Client: An exposed leucine sits on a helix of my target, coproheme decarboxylase from Listeria monocytogenes, with my nanobody modelled against it.

The target sequence is: MNEAVKTLDGWFCLHDFRSIDWAAWRELNPGNQELMLNELSHFLSDMEITKNIGEGEHTIYSILGQKADLVFFTLRDSLEALNEVENRFNKLAIADYLLPTYSYISVVELSNYLASHMAGGDDPYQNKGVRARLYPALPPKKHICFYPMSKKRDGADNWYMLPMEERQQLIRDHGLIGRSYAGKVQQIIGGSIGFDDYEWGVTLFSDDALEFKRIVTEMRFDEASARYAEFGSFFIGNLLLSEQLSKLFTI

The starting nanobody is: QVQLQESGGGLVQAGGSLRLSCAASGRTSDISQVGWFRQAPGKEREFVAAVVLDDGSTYNADSVKGRFTISRDNAKNTVSLQMNSLKPEDTAVYYCAAVARSEGRRRPEFYWGQGTQVTVSS

Modelled complex:
């Protein structure tokens, strides 16, 4: 009998990818540009206040290539709180110059097995280690990599029809690769079944962008990924601090 | 569609105070933000302070933090700039500016007043 896998859930996640309308931005009076940039800076200061009181997280990366120019990555404890942030952002005057490109909604998750092991029989939601995994701080790493992914349901390669013992073995083998990158790549795994088009949103952070290539290459030869994974688009970016964001728009 | 009129400028001694007002007329329900800029002779126009009308949030340039306070009076459709501890360096023409977003428009519109002179003598 195939039972549904159980998880614990933490932050709700919004990846909000934008493209900058440079042609329209270039035509603005510099005073008008500054007014909009100051409004954005104020919004980001409020996001910092929310972060400092432990009620959320946020970060901004500059995305390379033509798929997007920016990602605003926001973590909150509810969909209502995410929606409030999204609505306030879209009311900013500058948002009319930040064209929607892509978005992804997910929930940080942790396997029930790992959470129960960490908690040692106690309520895992009360364990500090479990909570740190469910409600991570966003690390100030130089580089981000985001990709959505799913497990196949295609003919002989149906992940959800595997016996539990076989899935557990594949997950264990895959996890060994991920653990070999501890200290080099930090991962935030967002479950998105019922929230978005793929089943997970994977977010990687590192100070060395080549670590993304190394970990994903190695995982491509792992059976769980090689046989069962389907990947969406990859987004690669560089950390963008608030003052750097203002400089980005200065022309 | 939106017209802005500054008032309250004048001559004041260093260390003194002035209160500038920006009165808005026309389609004022579309205004989302009001700000103050200033321009001294031979210098570029610089940001001073702004208020977001939706939630009342304010922000100031570093050069005026702790000395200038922007506020609004919804009943009078005015935004005020309280300027305290004035310095000769604050001498400039002060301009009110507004950002408006009408329903159905994709881009904001920007409006500027004619300016009011503030002169701070030593």
């Amino acid at each position: 009998m195939n039972e549904a896998v159980k998880t614990l859930d933490g932050w709700f996640c919004l990846h909000d990818f934008r493209s900058i309308d440079w042609a329209a931005w270039r035509e603005l009076n510099p005073g008008n540009q500054e007014l909009m940039l100051n409004e954005l800076s104020h919004f980001l200061s409020d996001m910092e206040i929310t972060k400092n009181i432990g009620e959320g997280e946020h970060t901004i990366y500059s995305i390379l290539g033509q798929k997007a120019d920016l990602v605003f990555f926001t973590l909150r404890d509810s969909l209502e709180a995410l929606n409030e942030v999204e609505n306030r952002f879209n009311k900013l005057a500058i948002a009319d110059y930040l064209l929607p490109t892509y978005s992804y909604i997910s929930v940080v998750e942790l396997s029930n097995y790992l959470a129960s092991h960490m908690a040692g029989g106690d309520d895992p939601y009360q364990n500090k280690g479990v909570r740190a995994r469910l409600y991570p701080a966003l690390p100030p790493k130089k580089h981000i990599c985001f990709y959505p992914m799913s497990k196949k349901r295609d003919g002989a390669d149906n992940w959800y029809m595997l016996p539990m013992e076989e899935r557990q073995q594949l997950i264990r083998d895959h996890g060994l690769i991920g653990r070999s990158y501890a200290g080099k790549v930090q991962q935030i795994i967002g479950g998105s079944i019922g929230f978005d088009d793929y089943e997970w949103g994977v977010t990687l952070f590192s100070d060395d962008a080549l670590e993304f290539k190394r970990i994903v290459t190695e995982m491509r030869f792992d059976e769980a990924s090689a046989r069962y994974a389907e990947f969406g688009s990859f987004f690669i970016g560089n950390l963008l601090l608030s003052e750097q964001l203002s400089k980005l728009f200065t022309i | 569609q939106v017209q802005l009129q500054e008032s309250g400028g004048g001559l004041v001694q260093a260390g003194g105070s002035l209160r500038l007002s920006c009165a808005a007329s026309g389609r004022t329900s579309d205004i989302s933000q009001v700000g103050w800029f200033r321009q001294a002779p031979g210098k570029e126009r610089e940001f001073v302070a702004a208020v977001v009308l939706d939630d009342g949030s304010t922000y100031n340039a570093d050069s005026v933090k702790g000395r200038f306070t922007i506020s609004r009076d919804n009943a009078k459709n005015t935004v005020s700039l309280q300027m305290n501890s004035l310095k000769p360096e604050d001498t400039a023409v002060y301009y009110c500016a507004a950002v408006a977003r009408s329903e159905g428009r994709r881009r904001p519109e920007f409006y500027w007043g004619q300016g009011t002179q503030v002169t701070v003598s030593s």

Consultant: That is the target's L35, numbering each chain sequentially rather than by an antibody scheme. The structures and binding effects here are all a model's informed guesses, not measurements.

Client: Is R101Y likely to strengthen binding?

Consultant: No, it is predicted to weaken it greatly. R101, in CDR3, forms a salt bridge with the target's D96 and hydrogen bonds to the backbone at K91 and L92. Tyrosine cannot supply that charge, which may be why the mutant has no reliable placement.

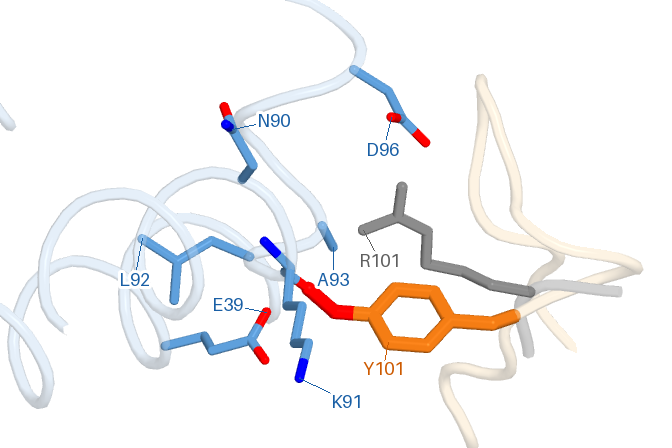
R101Y near target K91, L92 and D96, with the old side chain gray, the new one orange and target residues blue, as in every close-up. These views use one predicted model apiece and draw its polar contacts as dashes; the text goes by what most predictions agree on, which may be fewer bonds.

Client: Should Q33K+D54N+T58N be considered a gain-of-binding variant?

Consultant: No, the predicted loss is large. In CDR1, Q33 rests against the target's L35 and E39. In CDR2, D54 grazes target K91 and T58 makes a backbone hydrogen bond with target H42. The mutant's position is uncertain, and no single mutation can be blamed.

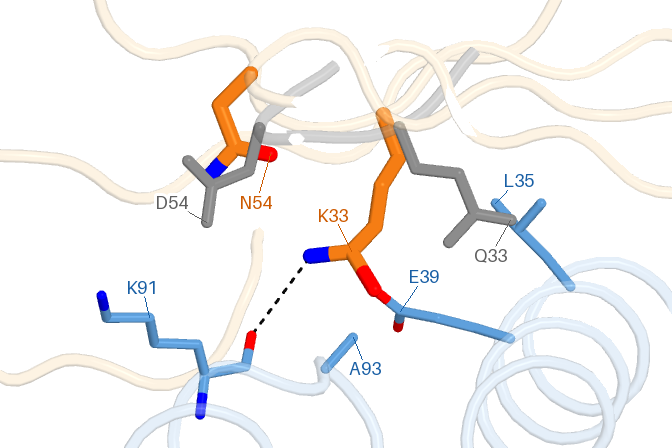
Q33K and D54N beside target L35, E39 and K91.

Client: After F110I, how well does the nanobody bind?

Consultant: Probably far less well. F110 in CDR3 lies against the target's L28, N32 and M36. Isoleucine is also hydrophobic, but the model cannot settle on a complex, suggesting that the ring's size and flatness matter.

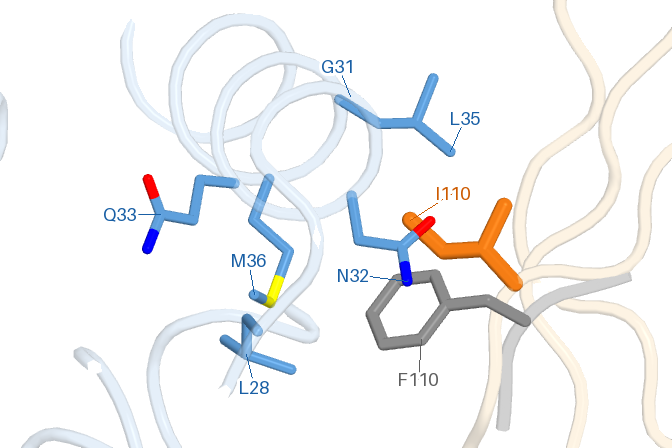
F110I laid onto the parent's pose, near target L28, N32 and M36.

Client: Is A50F+D55E likely to strengthen binding?

Consultant: No, it probably weakens it. Both lie in CDR2. A50 just brushes the target's L35, while D55 forms a salt bridge with target R88 near the like-charged D46. A ring at 50 might crowd the helix, but without a dependable structure or separate mutants, that is a guess.

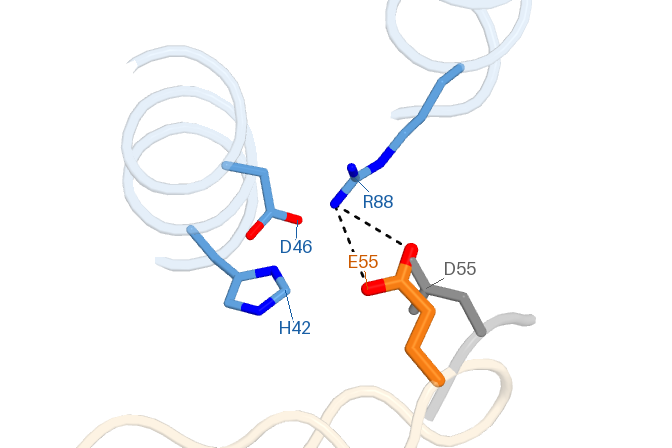
D55E near target H42, D46 and R88.

Client: Would F110N count as a gain?

Consultant: No, it is expected to lose heavily. A small polar amide presumably cannot replace the ring's cover over target L28 and M36, and again no trustworthy arrangement emerges.

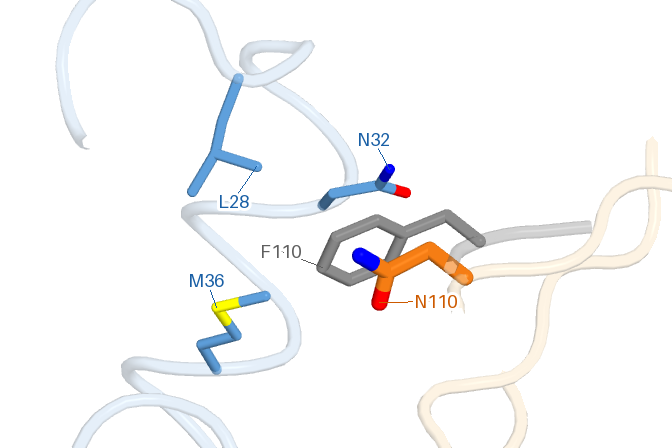
F110N beside target L28, N32 and M36.

Client: How well does it bind after S32H?

Consultant: Probably far better. Serine at this CDR1 position makes no consistent contact. Histidine reaches the target's E39, leaning on it and hydrogen bonding to it, and also bonds to the backbone of target K91. The longer polar side chain seems to tie two parts of the site together, while framework F47 gains contact with target L35. This becomes the parent sequence.

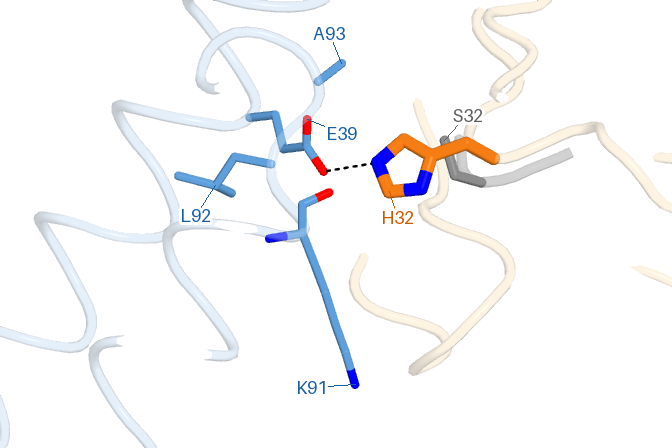
S32H near target E39 and K91.

Client: Is R101T+P108N+F110P likely to strengthen binding?

Consultant: No, it probably weakens it severely, and the model cannot place it with confidence. It removes R101's salt bridge to target D96, P108's fit against target D96 and Y97, and the F110 ring. Replacing 101 or 110 alone was already costly, so this says little about 108.

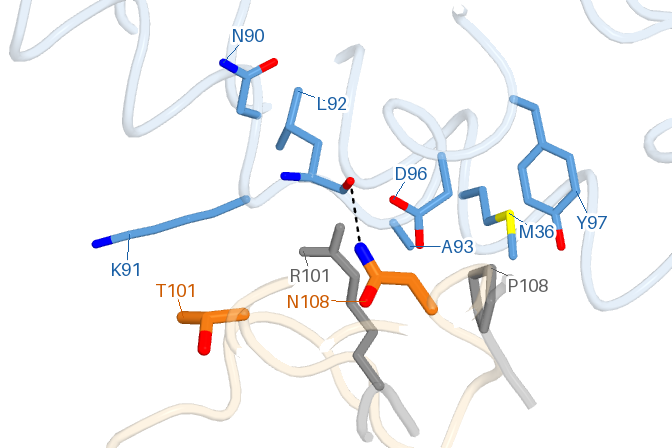
P108N and R101T near target K91, D96 and Y97.

Client: Should V99I+R107L be considered a gain-of-binding variant?

Consultant: Yes, it is predicted to gain binding. In CDR3, isoleucine 99 keeps valine's contact with target L35 and extends to A93. Leucine 107 lies against target D96 and Y97. It gives up arginine's salt bridge to target D21 and hydrogen bond to the D96 backbone, but the binder's R106 takes over both. H32 loses its bond to target K91. Added hydrophobic contact with the charge pairing preserved may explain the gain, though neither mutation is isolated. Both enter the parent sequence.

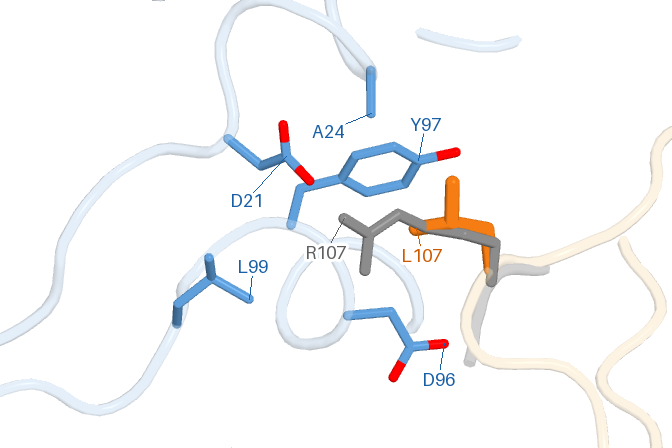
R107L near target D21, D96 and Y97.

Client: And how well does it bind after D55G?

Consultant: Probably about as well as before. In this parent, D55 no longer holds a lasting contact with the target, and glycine makes none either, so there seems little to lose. The parent sequence keeps D55.

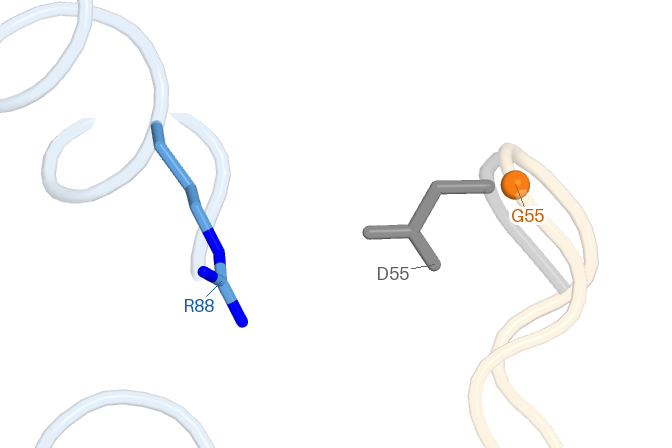
D55G near target R88.

Client: Is F110N likely to strengthen binding in this parent?

Consultant: No, the model predicts much weaker binding. This time the contacts can be read: asparagine hydrogen bonds to target N29 and touches N32, but leaves L28 and M36. The binder's I99 shifts from target A93 toward N32 and M36, and R106 and L107 lose contacts with target D96. A new hydrogen bond apparently cannot repay the lost hydrophobic cover.

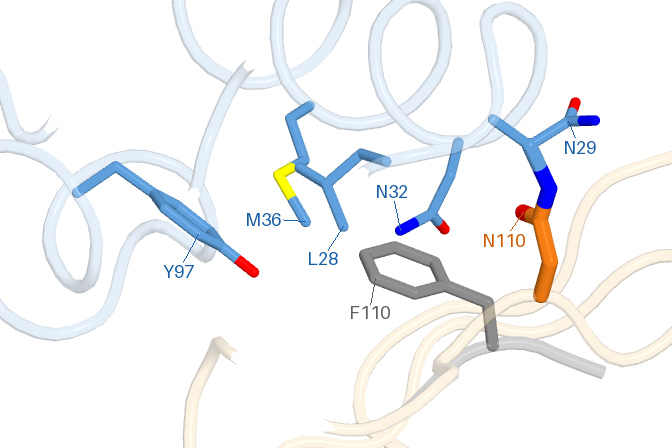
F110N near target L28, N29, N32 and M36.

Client: Would D54L+L107F+F110S be a gain-of-binding variant?

Consultant: No, a large loss is predicted, with no credible docking. D54 only skims target K91, L107 sits against target D96 and Y97, and F110 covers the L28 and M36 patch. Losing that ring could suffice, so the other two mutations cannot be judged.

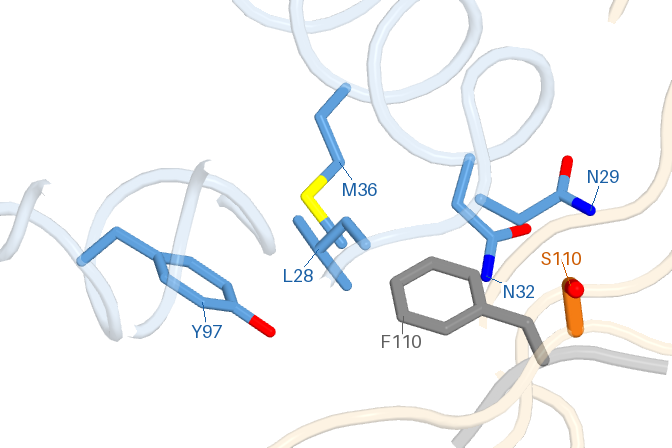
F110S near target L28, N32 and M36.

Client: After D55P+P108G, how well does it bind?

Consultant: Probably less well. Position 55 stays out of steady contact. P108 fits against target D96 and Y97, whereas glycine only grazes L28, N32 and Y97. The binder's R101 also loses its bond to the target's K91 backbone, and L107 slips off D96. Proline may both fill space and stiffen CDR3, though D55P could share the blame.

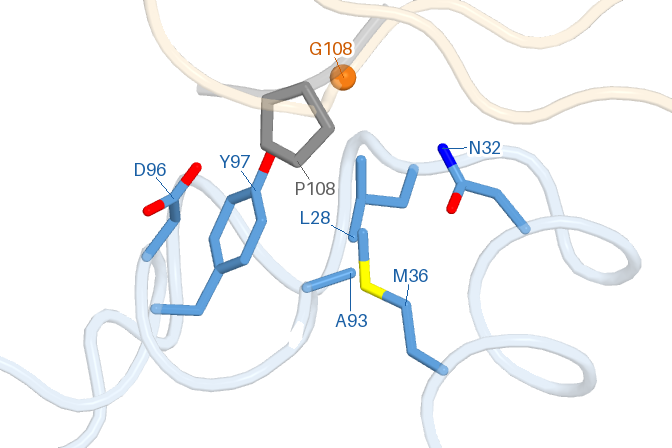
P108G near target L28, N32, D96 and Y97.

Client: Is Q33F+A50E+Y59F likely to strengthen binding?

Consultant: No, it probably weakens it. F33 adds target E39 to glutamine's contact with L35, and E50 reaches target N38 and the E39 backbone. In CDR2, F59 keeps target H42 but loses tyrosine's contact with E39. The binder's F37 and V52 also lose contacts, although H32 regains target K91. Putting a carboxylate beside the acidic E39 may be the cost, but the three effects cannot be separated.

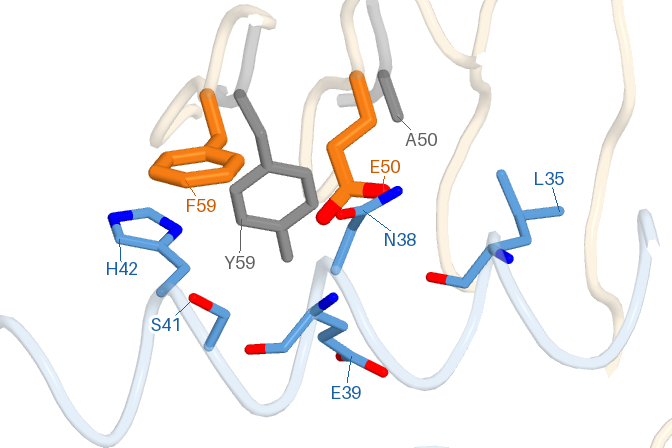
Y59F and A50E near target N38, E39 and H42.

Client: Should Q33V+T58S+E103P be considered a gain?

Consultant: Yes, it is expected to gain binding, and it becomes the parent sequence. V33 gives up glutamine's contact with target L35 and only brushes E39. Position 58 skims target H42 either way, and 103 in CDR3 has no stable contact before or after. Elsewhere, H32 regains the target's K91 backbone and I99 reaches target M36, while the binder's F37, F47 and V52 each lose a contact. These shifts do not clearly explain the gain.

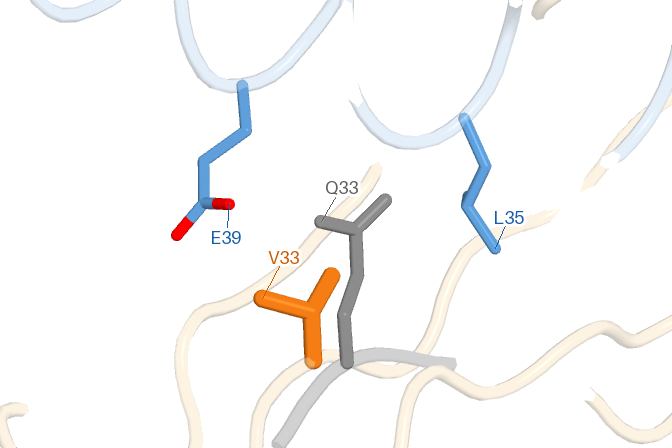
Q33V beside target L35 and E39.

Client: How well does it bind after A97F?

Consultant: Probably far less well. A97, at the base of CDR3, only just reaches target L35. A bulky ring there may crowd the interface or disturb the nanobody itself, but the modelled complex is too uncertain to tell.

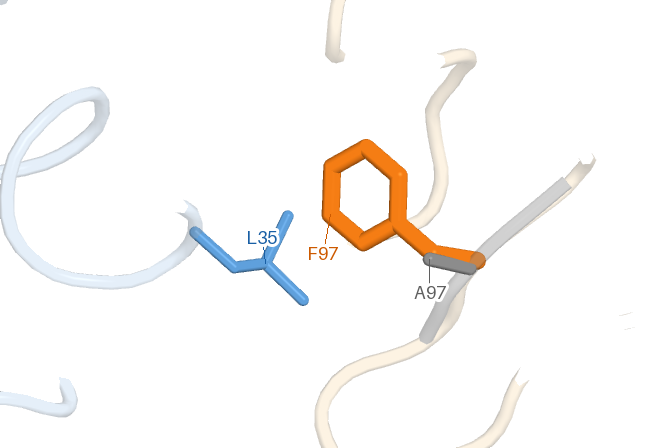
A97F laid onto the parent's pose, near target L35.

Client: Which design comes out best overall?

Consultant: The one carrying S32H+Q33V+T58S+V99I+E103P+R107L, with a confidently modelled interface and far better predicted binding than the start.

Its sequence is: QVQLQESGGGLVQAGGSLRLSCAASGRTSDIHVVGWFRQAPGKEREFVAAVVLDDGSSYNADSVKGRFTISRDNAKNTVSLQMNSLKPEDTAVYYCAAIARSPGRRLPEFYWGQGTQVTVSS

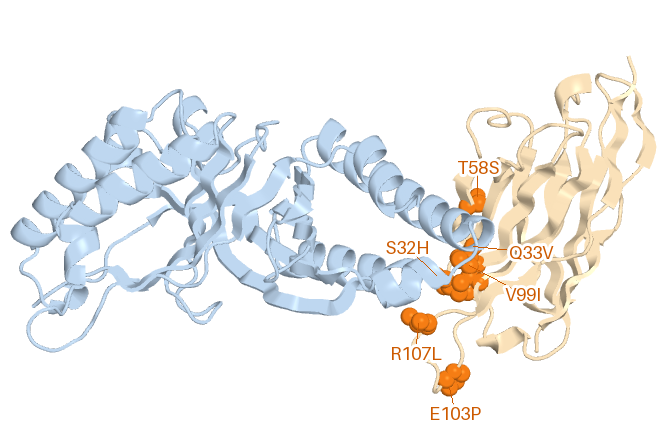
The final complex, with the target pale blue, the binder pale orange and side chains that differ from the start as orange spheres.

Client: So what does this target want from a binder?

Consultant: The predictions favor hydrophobic cover with polar anchors around it. On the binder, that means phenylalanine at 110 over target L28 and M36, with isoleucine at 99 against L35, M36 and A93. Histidine at 32 links target E39 to the K91 backbone, and arginines at 101 and 106 pair with target D96 and D21. L107 and P108 cover target Y97, while Y59 and the framework's F37, F47 and W112 line the stretch from target G31 to H42.

They disfavor replacing F110 or R101 and adding bulk at 97. Less certainly, since these came with other mutations, they disfavor glycine at 108 and a large or acidic side chain at 50.